# Nanobody substitutions against the heme-degrading monooxygenase HmoA

Target, HmoA from Actinomycetes: MALEIALIDVVAGQEEAFEAAYREARRQLTAAGALSIRMTRGIETPTRFVLLVEWDSVETHEAFRAGEGFPIWRGLIGPHFANAPHVEHFNDVEG

Starting nanobody, numbered sequentially along the chain: QVQLVESGGGVVQTGDSLMLSCTVSGHISSLSLVGWFRQTPRKQREFVAAIAVGVDITIYGNSVKGRFTVSRDNAKNMVYLRMNSLKPEDTAVYFCAVLGPDGWVIAKAGSWDYWGQGTQVTVSS

The two are predicted to dock like this:
């Protein structure tokens, strides 16, 4: 299992439109095998979002990036990005 | 080697329609977008519209939504921009461009990988 973290900065004034686009686009992650999906909005910085996605592996996420769901995902949410998102993957720490 | 050639620009009157074409030669990923930007003198290029190569996704800038339609003909390697209800403020050089699968900031011209030479559209009042 790998946890994807994506830090997303949204163009000021487009936060609600981004949230609506995410609600439509998230099915592309589910269809690609996302085990869980959580989108969060910054309290101190409401234009900042963190997406958390569990994948069974980094390779499963990479397969999404190479598949037909990716241009749908990017086309829906990408217009709202102020910057390229910062994306990393993490393992669980036991205990 | 990707090359983009725009055509179809010209001089029209307020309220007219015009269709621009972009011929895309060379290989581009099916995960790419092909899109249109426009530029007036001394201003940055403004995102107009885009269409995905491999799926049915279109994206429109706010100033053109409802008036412009982007479409594609993959068999001819063509992308089209149909511009309806043209206004003097639509006067600009229109550029065709490609955003590869690694580009994310769609509205920012600096994210786009390949560019055509542009075609002039002039809308008279």
């Amino acid at each position: 299992m790998a946890l994807e973290i994506a830090l997303i900065d949204v163009v000021a004034g487009q936060e609600e439109a981004f949230e609506a686009a995410y609600r439509e686009a998230r099915r592309q992650l589910t269809a690609a095998g996302a085990l869980s999906i959580r989108m969060t909005r910054g309290i101190e910085t409401p234009t900042r979002f963190v997406l958390l996605v569990e994948w069974d592996s980094v390779e499963t996420h990479e397969a999404f990036r190479a598949g037909e769901g990716f241009p749908i995902w990017r086309g829906l949410i990408g217009p709202h990005f102020a910057n390229a998102p910062h994306v990393e993957h993490f393992n669980d720490v036991e205990g | 080697q990707v090359q983009l050639v725009e055509s179809g620009g010209g001089v029209v009157q307020t309220g007219d329609s015009l269709m621009l074409s972009c011929t895309v030669s060379g290989h581009i990923s099916s995960l790419s977008l092909v899109g249109w930007f426009r530029q007036t003198p001394r201003k940055q290029r403004e995102f107009v519209a885009a269409i995905a190569v491999g799926v049915d996704i279109t994206i429109y800038g706010n100033s053109v939504k409802g008036r412009f339609t982007v479409s594609r003909d993959n068999a001819k390697n063509m992308v089209y921009l149909r511009m309806n209800s043209l206004k003097p403020e639509d006067t600009a050089v229109y550029f065709c461009a490609v955003l590869g699968p690694d580009g994310w900031v769609i509205a920012k011209a600096g994210s786009w990988d390949y560019w055509g030479q542009g075609t002039q559209v002039t809308v008279s009042s």

All structures and binding effects here are model predictions, and experiments might show something different.

## 1. K108Q

Replacing K108 in the nanobody's CDR3 with glutamine leaves predicted affinity essentially unchanged. Neither side chain makes a consistent contact with the target, so removing the positive charge has little to act on. The starting sequence remains the working design.

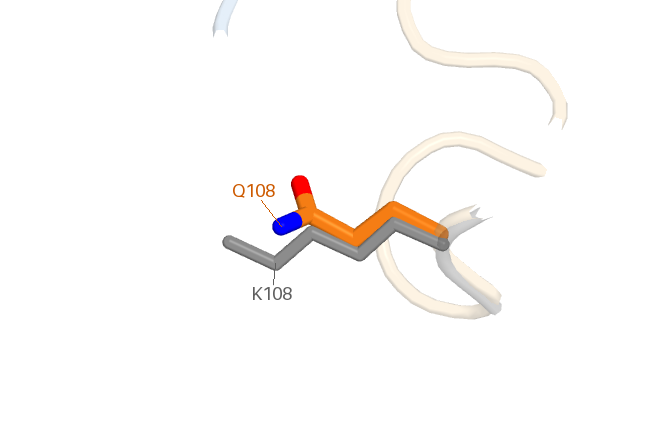
K108Q, with no target residue near enough to draw; close-ups show the old side chain in gray, the new one in orange and target residues in blue. Each close-up shows one of several predicted models, with close polar atoms joined by dashes; the text counts only contacts that most of the models share.

## 2. A52S and K108Q

Combining A52S in CDR2 with K108Q gives weaker predicted binding. Both positions start out disengaged from the target. Now S52 grazes target P71 and Q108 grazes target A82, but neither forms a substantial contact. Since K108Q alone is neutral, suspicion falls on the serine. The pair is dropped.

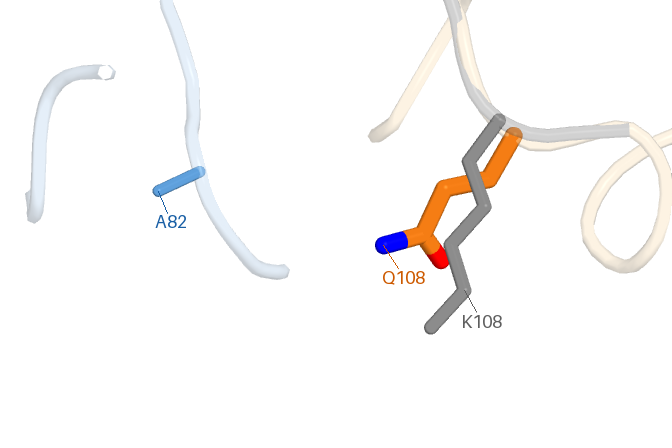
K108Q beside target A82.

## 3. A52S

On its own, A52S is also inferior by the score, which supports that suspicion. Neither alanine nor serine holds a contact with the target, so the interface offers no direct explanation. The added hydroxyl may be slightly awkward for the local structure of CDR2. The working design is unchanged.

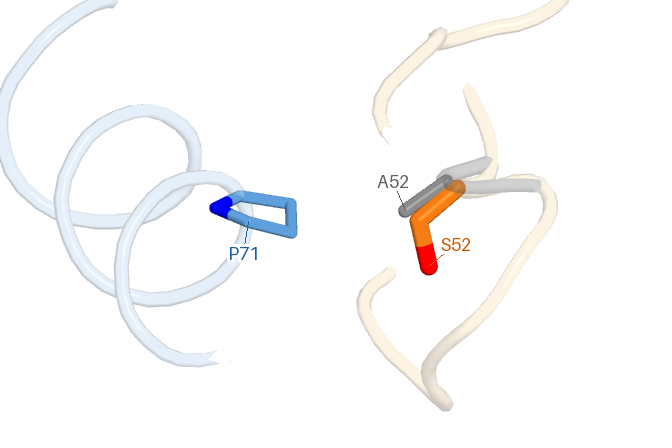
A52S near target P71.

## 4. P101L

P101L, in CDR3, is expected to reduce affinity. The proline only brushes target R65, F70 and R74. With leucine, the backbone here hydrogen-bonds to R65, and the nanobody's L99 settles against R74.

New contacts do not guarantee a better design. Proline restricts backbone motion, and losing that restraint may cost more than these interactions return. P101 stays.

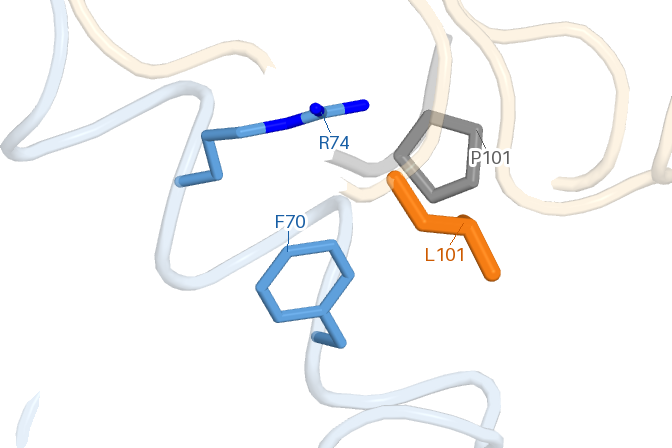
P101L with target F70 and R74.

## 5. G100L

Putting leucine in place of G100 in CDR3 makes little difference to the score. This position hydrogen-bonds to target R74 through its backbone, and the bond survives the much larger side chain. Nearby, the nanobody's P101 gains a backbone hydrogen bond to R74, while its W104 loses contact with target A84. The leucine side chain finds no partner of its own and is not adopted.

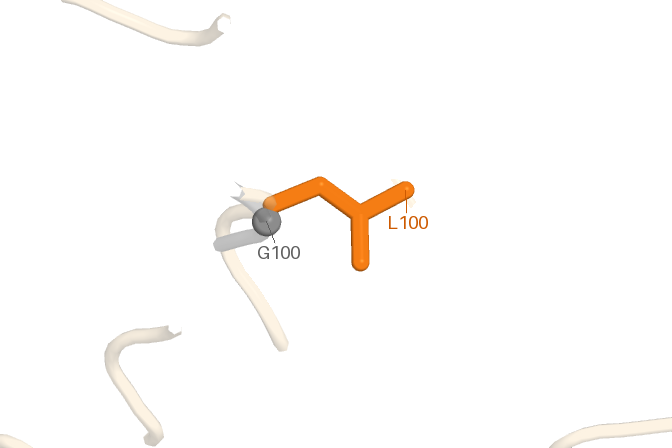
G100L, with no target residue within drawing range.

## 6. A52S and V105A

Predicted binding is stronger when A52S is paired with V105A in CDR3. S52 still sits clear of the target. Valine at 105 rests against N83 in a target loop, whereas alanine contacts both N83 and F81. Next door, the nanobody's I106 gains a backbone-to-backbone hydrogen bond with target G78. Two contacts disappear: nanobody V55 with target I72, and nanobody W104 with target A84.

Because A52S alone is unfavorable, V105A is the likely source of the gain. Trimming the branched valine may let CDR3 sit closer, bringing the two backbones within bonding distance. Both substitutions enter the working design.

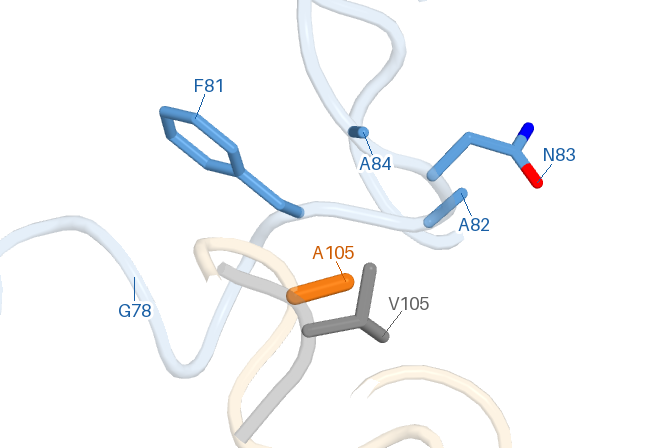
V105A among target G78, F81, A82, N83 and A84.

## 7. K108Q

Made in the new working design, K108Q is computed to be favorable. In this background, K108 hydrogen-bonds to target N83, and glutamine trades that bond for close contact with target A82. A shorter, uncharged side chain may lie more comfortably against this small nonpolar residue.

The same substitution is neutral in variant 1, where position 108 does not engage the target. Its value evidently depends on the rest of the nanobody, plausibly on how A105 seats the loop. Q108 is carried forward.

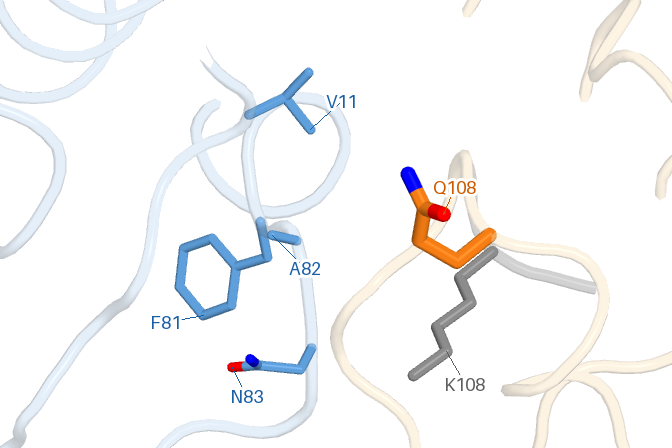
K108Q with target V11, F81, A82 and N83.

## 8. L99E

With L99E in CDR3, predicted affinity is far lower. The leucine lightly touches target R74, so glutamate might look like a natural salt-bridge partner. Yet the variant cannot be placed reliably on the target, leaving no contacts to interpret. One possibility is that the leucine supports the fold of CDR3, a job a charged group would do poorly. L99 is retained.

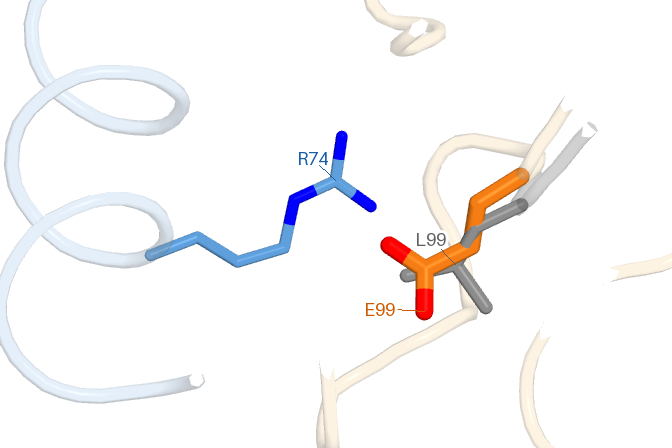
L99E next to target R74.

## 9. A105V and Q108A

Restoring valine with A105V while also introducing Q108A makes predicted binding much weaker. V105 contacts target A82 and N83 but gives up F81, and A108 loses the glutamine's hold on A82. The backbone bond between nanobody I106 and target G78 disappears, as does the contact of nanobody W104 with target I77.

Contacts gained by the nanobody's V55, I57 and W104, with target I72, G75 and A84 respectively, do not compensate. The pattern largely reverses that of variant 6, although this pair alone cannot show how much each substitution costs. Neither is kept.

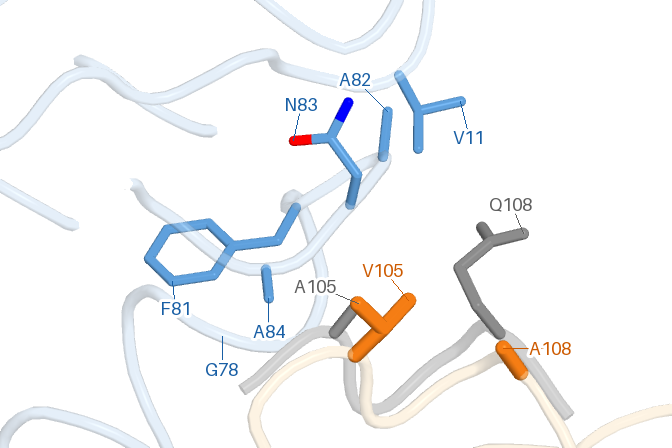
A105V and Q108A with target V11, G78, F81, A82, N83 and A84.

## 10. Q108P

Q108P is far inferior by the score. Proline fails to keep the glutamine's contact with target A82, and the nanobody's W104 again loses target I77. The ring has little reach and constrains the backbone, and either property could disturb the fit of CDR3. The working design keeps Q108.

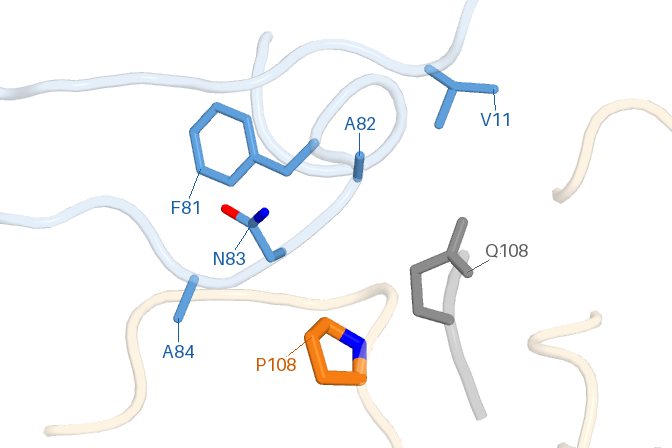
Q108P with target V11, F81, A82, N83 and A84.

## 11. A107L

Enlarging A107 in CDR3 to leucine is computed to be unfavorable. Both residues lie against target P79, so the extra bulk reaches no new partner. Meanwhile, I59 in the nanobody's CDR2 loses contact with target G75. The leucine may nudge the nanobody away from this helical surface, where a methyl group is already enough. A107 stays.

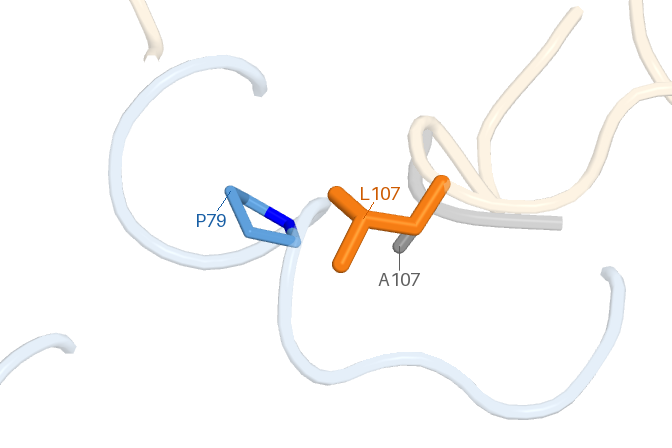
A107L against target P79.

## 12. L31N

Predicted affinity holds roughly steady with L31N in CDR1. Leucine makes nonpolar contacts with target A66 and P71, and asparagine exchanges these for a hydrogen bond to the backbone of target R65. Both keep the bond from their own backbone to target R74. The two kinds of side-chain contact appear to be worth about the same, and L31 remains.

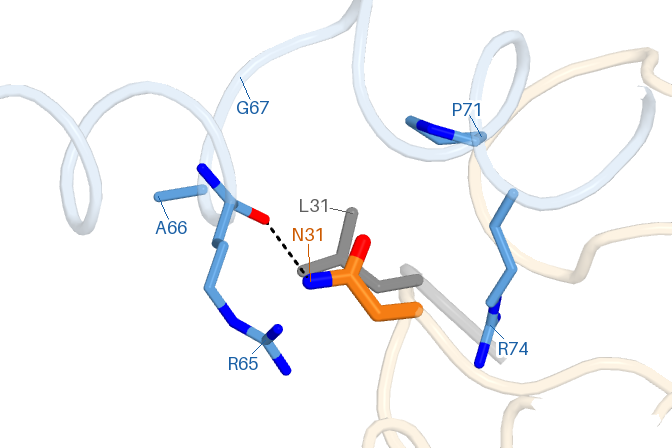
L31N with target R65, A66, G67, P71 and R74.

## 13. G100S

G100S is computed to be neutral. Like glycine and leucine before it, serine hydrogen-bonds to target R74 through its backbone, and its hydroxyl adds no contact. The working design retains glycine.

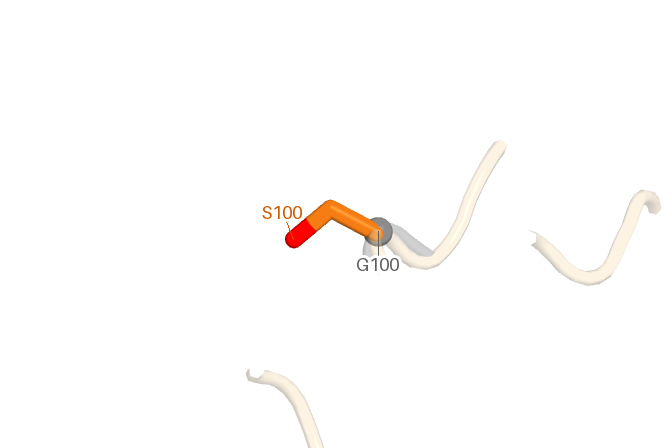
G100S, with no target residue close enough to appear.

## 14. L33R and G100D

Together, L33R in CDR1 and G100D are expected to reduce affinity sharply. In the working design, both positions meet target R74, L33 through its side chain and G100 through its backbone. The variant yields no trustworthy binding arrangement.

Arginine at 33 could repel R74, or aspartate at 100 could upset the loop that bonds to it. Neither substitution is tested alone, so the cause stays open. Both are discarded.

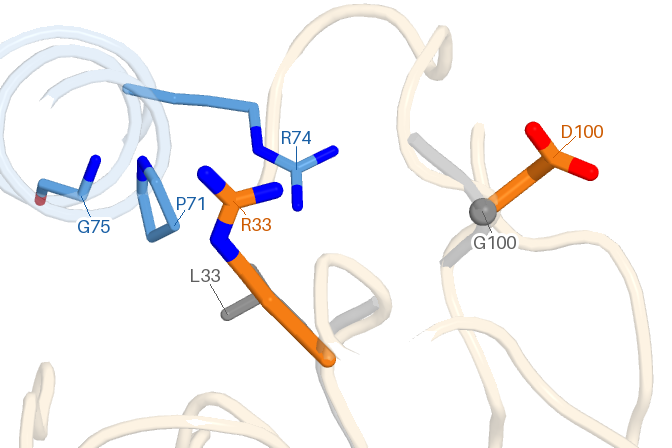
L33R and G100D laid onto the earlier design's pose, with target P71, R74 and G75.

## 15. Q108A

Q108A by itself gives much lower predicted affinity. Where glutamine sits firmly against target A82, alanine only skims it. This substitution alone could therefore account for the large loss in variant 9. Together with the proline result, it suggests that position 108 needs enough length to reach the target loop. Q108 is retained.

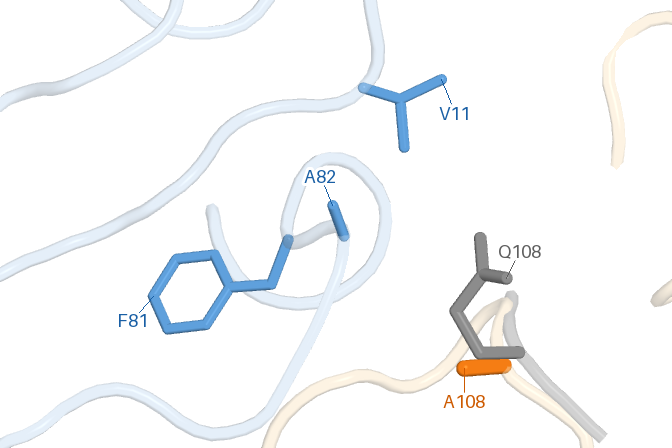
Q108A with target V11, F81 and A82.

## 16. I57M

I57M, in CDR2, is expected to enhance affinity. In the working design, the isoleucine contacts target I72. Methionine instead lies against G75 and L76, about a turn farther along the helix. Glycine has no side chain and leaves the helix surface open, and a long, flexible methionine may cover that spot and reach L76 more easily than a branched residue can. M57 joins the working design.

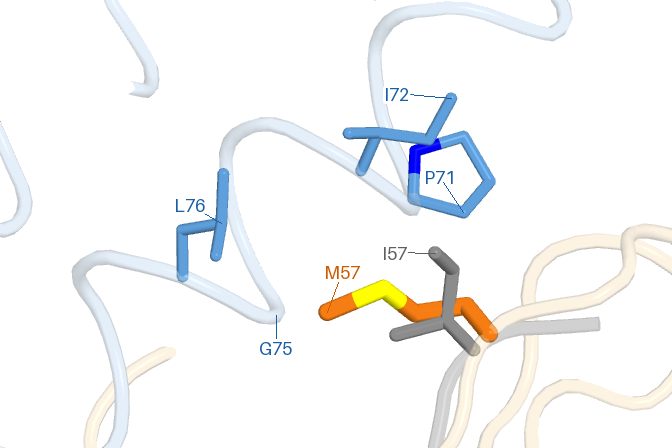
I57M with target P71, I72, G75 and L76.

## 17. L33F and M57V

The combination of L33F and M57V is computed to be strongly unfavorable. Phenylalanine turns the leucine's now marginal contact with target R74 into fuller contact with P71 and R74, but the nanobody's I106 loses its own contact with R74. Valine at 57 falls back to target I72, abandoning G75 and L76.

The shorter valine may undo the benefit of methionine, and the aromatic ring may crowd R74. Their effects cannot be separated here, and neither is kept.

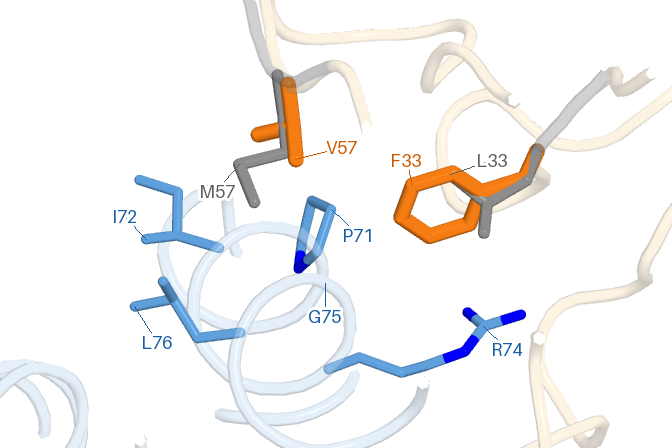
L33F and M57V with target P71, I72, R74, G75 and L76.

## 18. G100A

G100A leaves predicted binding about where it is. The backbone bond to target R74 persists, and the nanobody's P101 gains one as well, just as it does with G100L. All three single substitutions at 100 are neutral, consistent with a position that works through its main chain. Glycine stays.

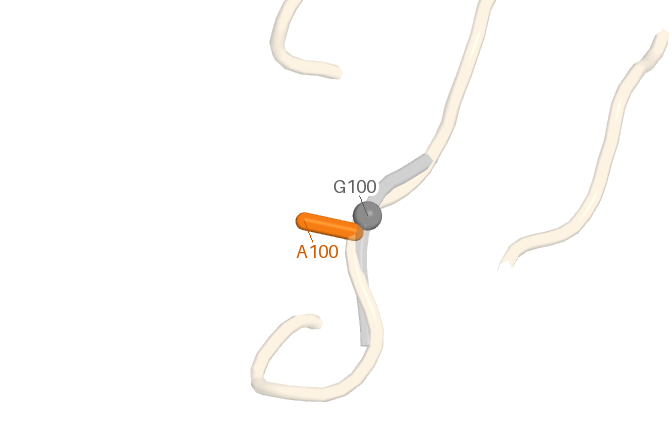
G100A, with no target residue near enough to be shown.

## The final design

The best design overall is variant 16, which carries A52S, I57M, V105A and K108Q. It is far superior to the starting nanobody by the score, and its interface is predicted with confidence.

Final sequence: QVQLVESGGGVVQTGDSLMLSCTVSGHISSLSLVGWFRQTPRKQREFVAAISVGVDMTIYGNSVKGRFTVSRDNAKNMVYLRMNSLKPEDTAVYFCAVLGPDGWAIAQAGSWDYWGQGTQVTVSS

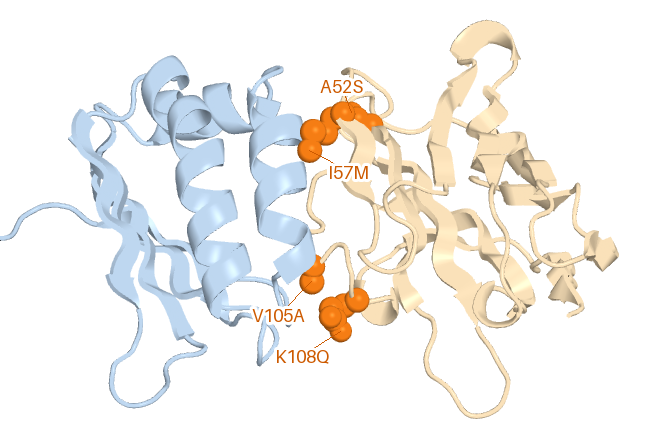
The final complex, with the target in pale blue, the nanobody in pale orange and the side chains that differ from the start as orange spheres.

## What HmoA wants from a binder

The predictions favor a binder that covers the target's largely helical stretch from R65 to P79 and the loop that follows. Target R74 is the hub, hydrogen-bonding to the nanobody backbone at 31, 100 and 103. Side-chain identity is more forgiving at the two of these that are varied: leucine or asparagine serves at 31, and glycine, alanine, serine or leucine at 100.

In CDR3, W104 spreads its large aromatic side chain across target F70, W73, R74, I77, F81 and P85. I106 contacts target R74, G78 and P79 and bonds to the G78 backbone, while D102 forms a salt bridge with target R65. These three nanobody residues are never substituted, so their importance is inferred from contacts alone.

Around them, the predictions favor a close fit: a small alanine at 105 against target F81 and N83, another at 107 against P79, and, in that setting, a longer, neutral glutamine at 108 reaching A82. In CDR2 they favor flexible, nonpolar methionine at 57 over target G75 and L76, flanked by the nanobody's V55 and I59. S52 is carried along with no evidence that it helps.

The predictions argue against alanine or proline at nanobody position 108, leucine at 107, replacing P101 with leucine, and glutamate at 99, however tempting the nearby target arginine looks. Keeping L33 is the cautious choice, since both variants that change it score far lower, though each also carries a second substitution.